Substitutions in a minibinder against a bacterial L-2-amino-thiazoline-4-carboxylic acid hydrolase

The starting design is a 76-residue minibinder modelled against L-2-amino-thiazoline-4-carboxylic acid hydrolase. All structures and binding effects described here are computed, and none is measured.

Target sequence: MVEEQVSGEKAVENVLIMAERLAFLHYAFAKTLEDALPKETAETLIRSAIEKYGQLAAESVMENLKQQGLKPTLKNFKYGKDLPSMGWKFVPMEMPADKPEGKISKITYCPMAEAWKKLGPDGVRLGKRYCQIDQEKYKAYGKGYKCFHDRNTMDGDDCCVIRVELNGQEEREK

Starting design: SKVEIALKEFLKRKGISESFLDNKQIRYFVDEQFDNWLIFFNLDPSDPDTIAFVVSVVMNQALEMKKEGYFSDSSN

Predicted complex (target, then binder):
Amino acid sequence: MVEEQVSGEKAVENVLIMAERLAFLHYAFAKTLEDALPKETAETLIRSAIEKYGQLAAESVMENLKQQGLKPTLKNFKYGKDLPSMGWKFVPMEMPADKPEGKISKITYCPMAEAWKKLGPDGVRLGKRYCQIDQEKYKAYGKGYKCFHDRNTMDGDDCCVIRVELNGQEEREK
Amino acid sequence: SKVEIALKEFLKRKGISESFLDNKQIRYFVDEQFDNWLIFFNLDPSDPDTIAFVVSVVMNQALEMKKEGYFSDSSN
Repeated sequence: MVEEQVSGEKAVENVLIMAERLAFLHYAFAKTLEDALPKETAETLIRSAIEKYGQLAAESVMENLKQQGLKPTLKNFKYGKDLPSMGWKFVPMEMPADKPEGKISKITYCPMAEAWKKLGPDGVRLGKRYCQIDQEKYKAYGKGYKCFHDRNTMDGDDCCVIRVELNGQEEREK
Repeated sequence: SKVEIALKEFLKRKGISESFLDNKQIRYFVDEQFDNWLIFFNLDPSDPDTIAFVVSVVMNQALEMKKEGYFSDSSN
């Protein structure tokens, strides 16, 4: 039997399906902890899990870069295969004039956020805890970078704005 | 470059001005998603058929986003 050619659109749809399933898995663990434990304890455990998850993501990216002979700079991050973003929608934003280094991305469609919104207010509140992965991942990457969610749709904003700032001591690539 | 040729051929086939890619937000999106496809699928950047395939996917998404108003006007 000869298989039909898989279209790029179907490949993107599969990425989006996996993103939804990842979002649901996070929610399932977070909600189970919240239902079984005092609220403060559950929040601490959820934050700790996301911290470890971000560390693992950064370690994987850095190992992939090492295998390519690349240093873990902000410019090189994308070559480490962090997260396939096929299907996300995003545009760049300019850095402020007094902070010319780093990057800012405006995310106008995130399939994980859309999945959490489908789960109602608890999905939004608990899903937001996952978003801290970006802070933890960049903190653990290379010599360490600062990452901020200047806007987040889980807070009611109309988009997400993610800003990553260079560490001044590590801004130059050798 | 082979990628620039493929981008221009896509725009010509669709009847869209090459100035479409002068918009910095559009160009950024297209370049980043093109790289994502190459990186995550280990695709050969020297293969013209591979380039044309990825260009088609990414440019169609950019066109949909432009139609939906996700990109601001270029340079201003």

Helix 3 of the binder makes most of the contacts. It runs from a target strand (K89 to P92), along a loop (K81 to W88), to helical patches around target K78 and A11. Helix 4 and the following loop of the binder reach target G8, K89, V91 and T108. Every substitution is in the binder, and each trial is compared with the baseline, the best design up to that point.

Trial 1. E32H replaces a helix 3 glutamate that pairs with target K78 and rests on F90, and Y70W enlarges a loop residue lying against target K89 and T108. Predicted binding is weaker. H32 holds no steady contact, W70 packs against target T108 and C159, and binder E64 gains a salt bridge to target K89. The lost charge pair or the bulkier ring could be responsible.

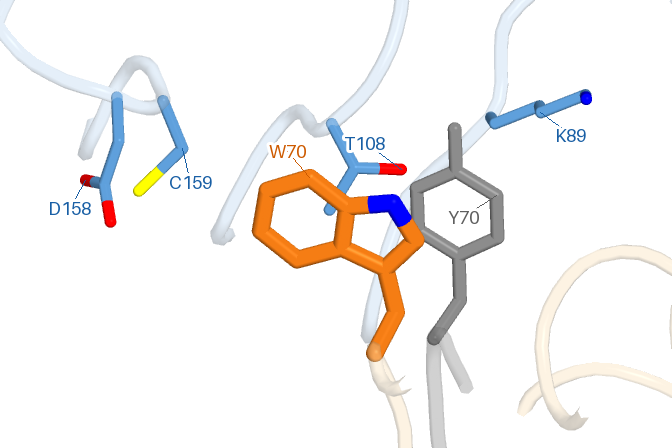
Y70W near target K89, T108, D158 and C159, with the old side chain in gray, the new one in orange and target residues in blue. These views use one predicted model apiece and draw its polar contacts as dashes; only those that persist from model to model count as bonds in the text.

Trial 2. Q33I removes a hydrogen bond to the backbone of target S85, D35Y removes a salt bridge to target K78, and F71V shrinks a ring that rests on target V91. The calculation strongly disfavors the set and finds no reliable placement for the binder. Neither new helix residue can reproduce the polar link it replaces, which may contribute.

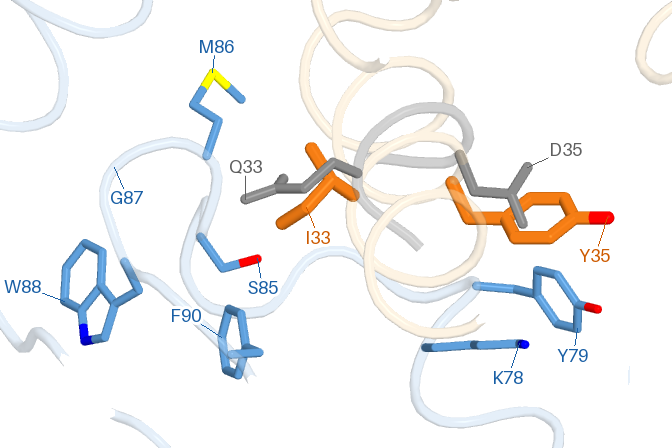
Q33I and D35Y near target K78, Y79, S85 and F90.

Trial 3. N36Y, W37L and F40D alter the later turns of helix 3. N36 hydrogen-bonds to target S85, W37 covers target G8, A11, V12 and M86, and F40 lies on target K81, L83 and P84. Predicted binding is much weaker, and the binder's position becomes uncertain. A smaller side chain and a charged one probably cover these largely nonpolar patches poorly.

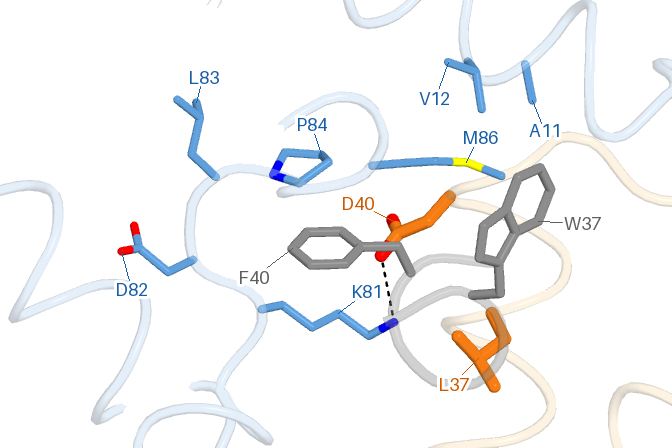
F40D and W37L near target A11, V12, L83, P84 and M86.

Trial 4. F29M replaces a ring touching target F90, F40K puts a charge against the target's K81 to P84 stretch, and N42D changes a hydrogen-bond partner of target K81. The modelled interface deteriorates sharply, leaving no dependable pose. Both charges tried at position 40 accompany large losses, suggesting a need for hydrophobic packing, though neither is tested alone.

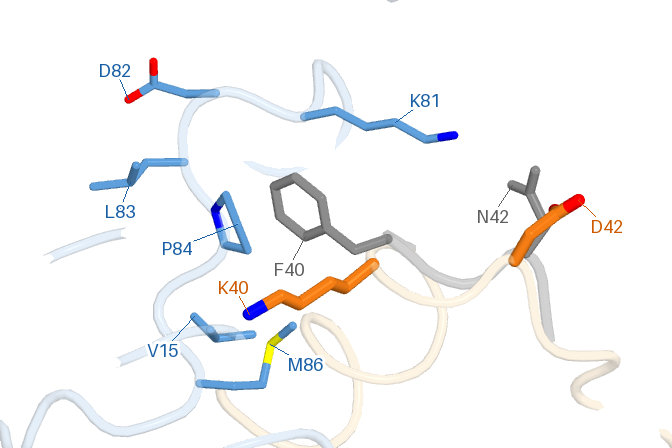
F40K and N42D, overlaid on the baseline pose, near target K81, L83 and P84.

Trial 5. S72D adds a negative charge in the loop after helix 4, where the serine has no steady target contact. Predicted binding is essentially unchanged. The aspartate finds no partner either, and the starting design remains the baseline.

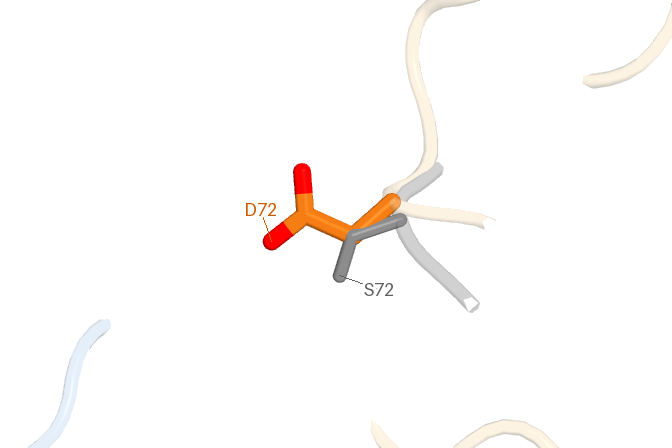
S72D, with no target residue close enough to be drawn.

Trial 6. E68R reverses a helix 4 charge paired with target K89, while Y70P removes the ring lying on target K89 and T108. The pair is predicted to weaken binding greatly, and no trustworthy complex emerges. Arginine may repel the lysine, and proline may distort the loop.

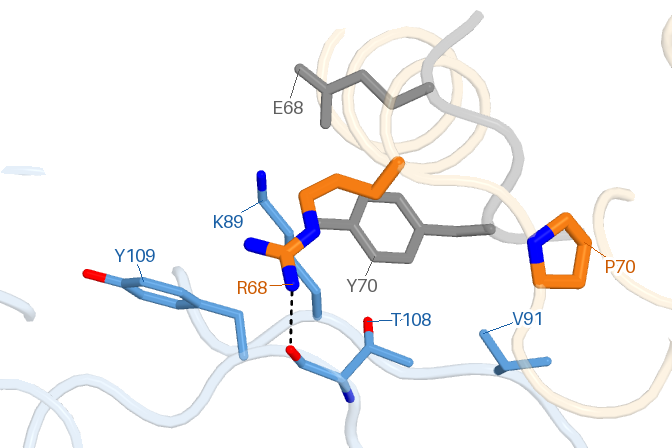
Y70P and E68R near target K89, V91 and T108.

Trial 7. Y28D replaces a helix 3 ring spread over target F90, V91 and P92, and Q61M changes a helix 4 residue that only grazes target K89. This variant is heavily disfavored by the calculation, with no well-defined binding mode. A carboxylate is plausibly a poor match for that nonpolar strand, but the methionine could share the blame.

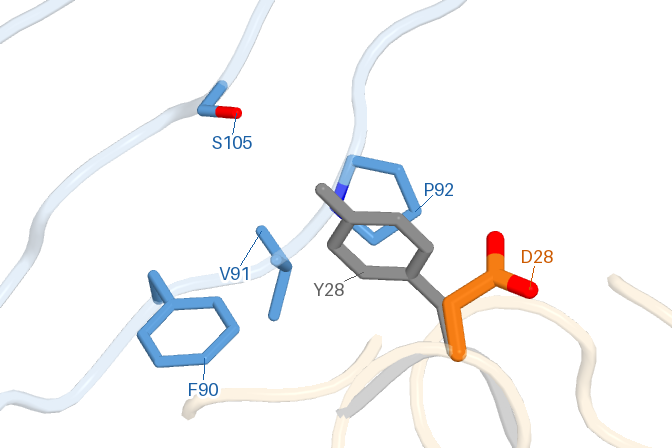
Y28D, overlaid on the baseline pose, near target F90, V91 and P92.

Trial 8. Y70D puts a short acidic side chain in place of the ring on target K89 and T108. Predicted binding is stronger, and the variant becomes the baseline. D70 stays against target T108 and now hydrogen-bonds to it. As the only change, the aspartate earns the credit, probably because it suits the threonine's hydroxyl and the positive charge nearby.

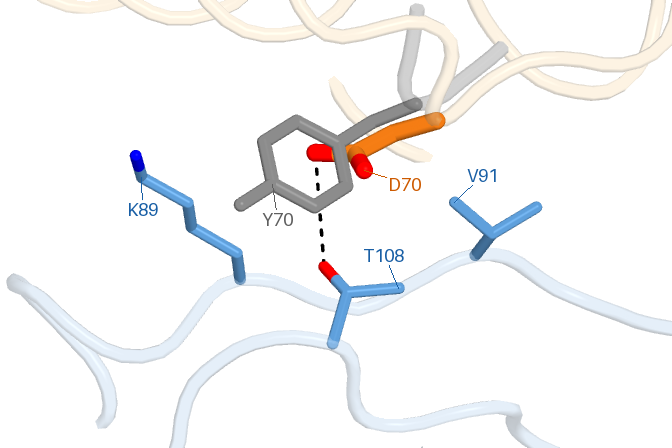
Y70D near target K89, V91 and T108.

Trial 9. E32K reverses the charge facing target K78 and F90, and F71V reduces the side chain on target V91. The modelled interface deteriorates badly, and the binder cannot be placed with confidence. Repulsion between lysines is one possible cause, and thinner packing on target V91 is another.

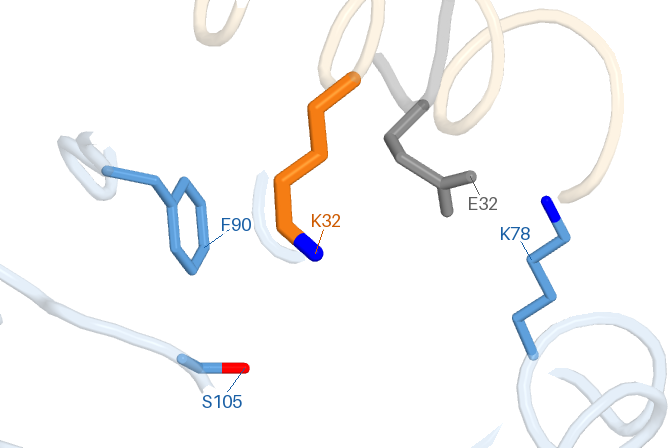
E32K near target K78, F90 and S105.

Trial 10. D35I and E68L exchange the acidic partners of target K78 and K89, respectively, for hydrophobic residues. The calculation disfavors them. I35 settles on target Y79, while L68 hardly reaches target K89. Binder F29, Q33 and I39 also lose contacts with target F90, S85 and K78, respectively. The new packing apparently cannot make up for the lost salt bridges.

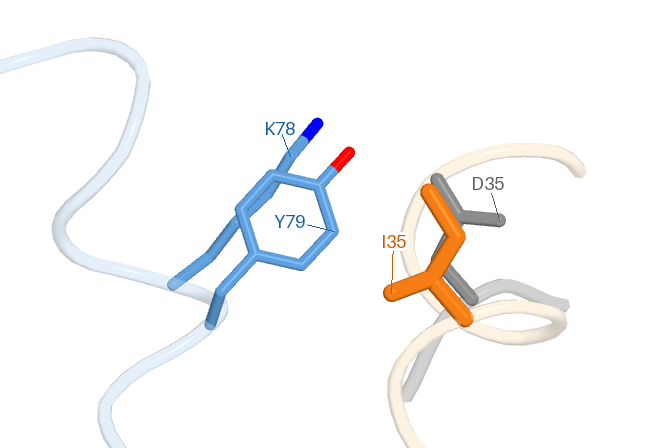
D35I near target K78 and Y79.

Trial 11. F29L changes the ring on target F90, while M65V and E68L alter the residues that pack against and pair with target K89. Predicted binding is far weaker, and the pose is unresolved. Removing both kinds of support from that lysine may explain it, although F29L cannot be ruled out.

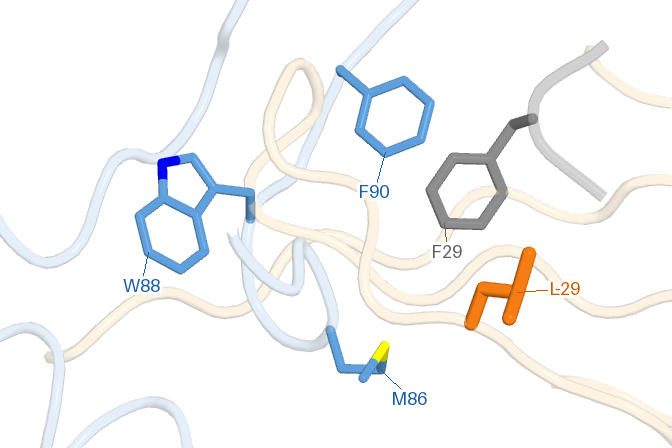
F29L, overlaid on the baseline pose, near target M86, W88 and F90.

Trial 12. Q33N shortens the side chain reaching the backbone of target S85, D35N neutralizes a partner of target K78, and F71L replaces the ring on target V91. These substitutions are predicted to weaken binding severely, and no credible placement results. Each is chemically conservative, so exact reach, charge or shape may matter here.

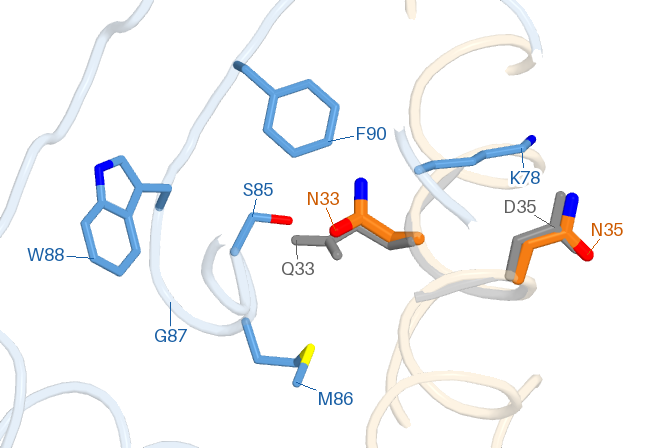
Q33N and D35N, overlaid on the baseline pose, near target K78, S85 and F90.

Trial 13. Q33I removes the hydrogen bond to target S85, and W37E puts an acid on the patch formed by target G8, A11, V12 and M86. I39Y enlarges a residue that packs on target K78, Y79 and K81 and also bonds to the last through its backbone. The calculation strongly disfavors the combination and leaves its docking in doubt. Burying a glutamate on nonpolar surface is a likely cost.

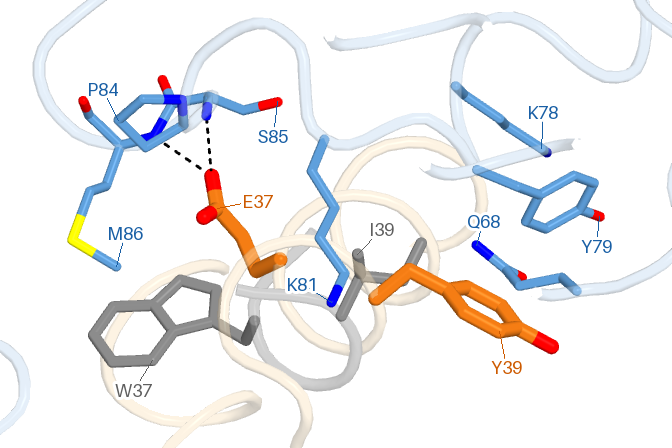
W37E and I39Y near target K78, Y79, K81 and M86.

Trial 14. W37N takes the large ring off that same patch, E68W removes a salt bridge to target K89, and D70E lengthens the side chain bonded to target T108. Predicted binding is much weaker, without a reliable pose. Every replacement of W37 so far accompanies a large loss, consistent with a need for its broad surface, but always alongside other substitutions.

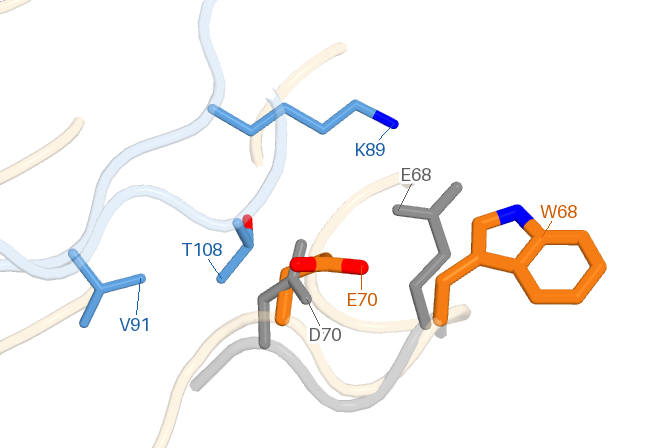
D70E and E68W, overlaid on the baseline pose, near target K89, V91 and T108.

Trial 15. Y28G removes a ring now resting on target F90 and P92, F29V shrinks its neighbor on target F90, and S72D changes the loop serine that has no steady contact. The modelled interface improves, and all three substitutions enter the baseline. G28 only brushes target P92, V29 packs on target V91, and D72 forms a salt bridge with target K106, to which D70 adds a backbone hydrogen bond. Binder E32 leaves target K78 and F90 for P92, which binder Q25 no longer touches. Smaller side chains may let the binder reseat, giving D72 the partner it lacked in trial 5, but no substitution can be credited separately.

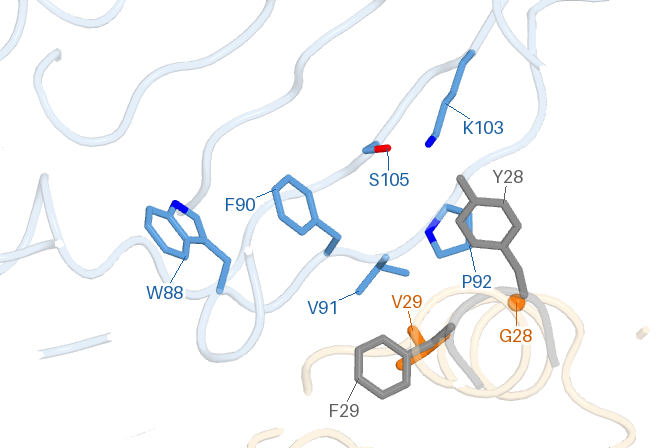
F29V and Y28G near target W88, F90, V91 and P92.

Trial 16. G28M restores bulk beside target P92, I39V trims the residue on target K78, Y79 and K81, and F41L replaces a ring on target M86. The set is strongly disfavored by the calculation. M28 packs on target P92, but V39 keeps only target Y79 and K81, L41 has no steady contact, and binder D72 loses target K106. Reduced packing, or a shift forced by the methionine, could account for the loss.

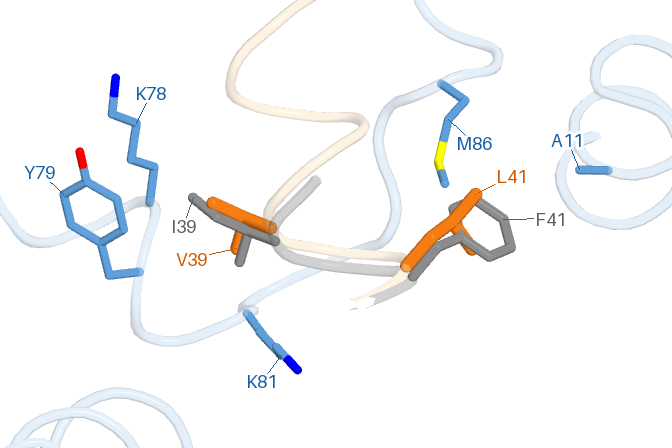
I39V and F41L near target A11, K78, Y79, K81 and M86.

Trial 17. Q25K changes a residue on target V91, Q33R replaces a glutamine that currently has no steady contact, and N36Q lengthens the hydrogen-bond partner of target S85. Predicted binding is far weaker, and the binder has no convincing position. Longer side chains may crowd the target loop, though no contacts are available to confirm this.

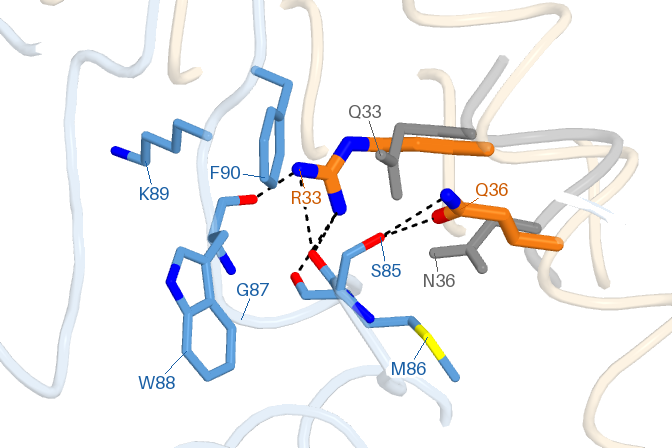
Q33R and N36Q near target S85, M86, G87 and W88.

Trial 18. N60K and Q61K place lysines in helix 4, where N60 has no steady contact and Q61 now hydrogen-bonds to the backbone of target W88. The pair is favored by the calculation and is carried forward. K60 stays free of the target, while K61 bonds to the backbone of target M86 and W88 and packs along K89. Binder Q33 gains a hydrogen bond to target S85, and binder N36 adds packing and a backbone bond there. The amine of K61 probably suits the loop's carbonyl oxygens, although a contribution from K60 is not excluded.

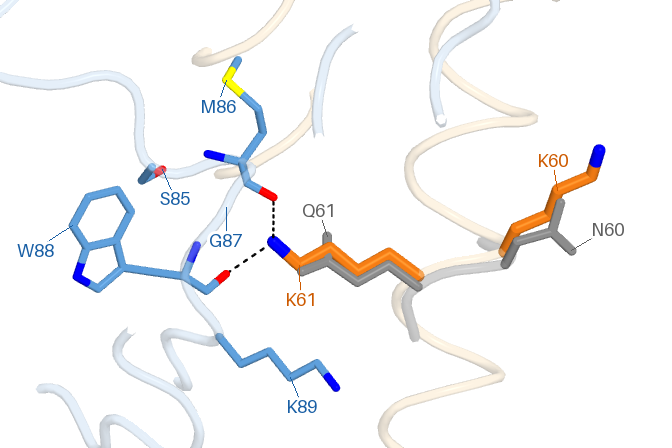
Q61K and N60K near target S85, M86, W88 and K89.

The best design overall comes from trial 18 and carries Y28G, F29V, N60K, Q61K, Y70D and S72D. Its predicted binding is much stronger than that of the starting design, and its interface is modelled with confidence. It also shows salt bridges from binder K24 to target E94 and from binder E64 to target K89.

Final design: SKVEIALKEFLKRKGISESFLDNKQIRGVVDEQFDNWLIFFNLDPSDPDTIAFVVSVVMKKALEMKKEGDFDDSSN

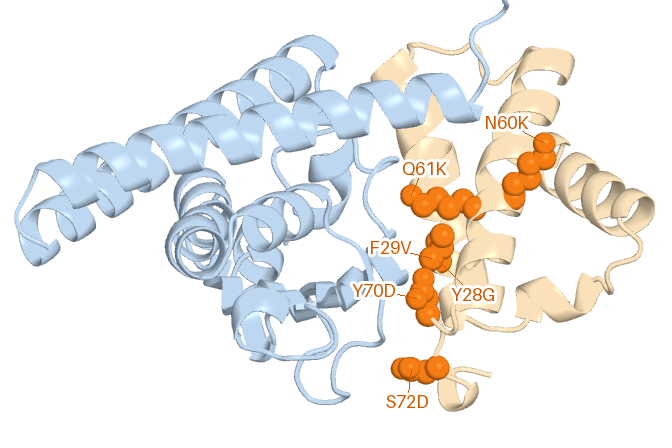
The whole final complex, with the target in pale blue, the binder in pale orange and side chains that differ from the start as orange spheres.

Against this target, the predictions favor a hydrophobic core of contacts on helix 3. Binder W37 and F41 cover the patch around target A11 and M86, I39 lies on target K78, Y79 and K81, and F40 on target L83 and P84. At the target strand, they favor small residues at binder positions 28 and 29, with F71 retained on target V91.

Around this core, the predictions favor acids facing the target's lysines: binder D35 for K78, E64 and E68 for K89, and D72 for K106. A short acid at binder position 70 suits target T108. The target loop takes hydrogen-bond donors, with binder Q33 and N36 at S85 and binder K61 at the backbone of M86 and W88.

The calculations argue against charging or shrinking the core residues, removing or reversing the acids at positions 35 and 68, and adding bulk back at position 28. Only Y70D is shown to improve predicted binding by itself, so the other preferences are inferred from contacts and from substitutions made in groups.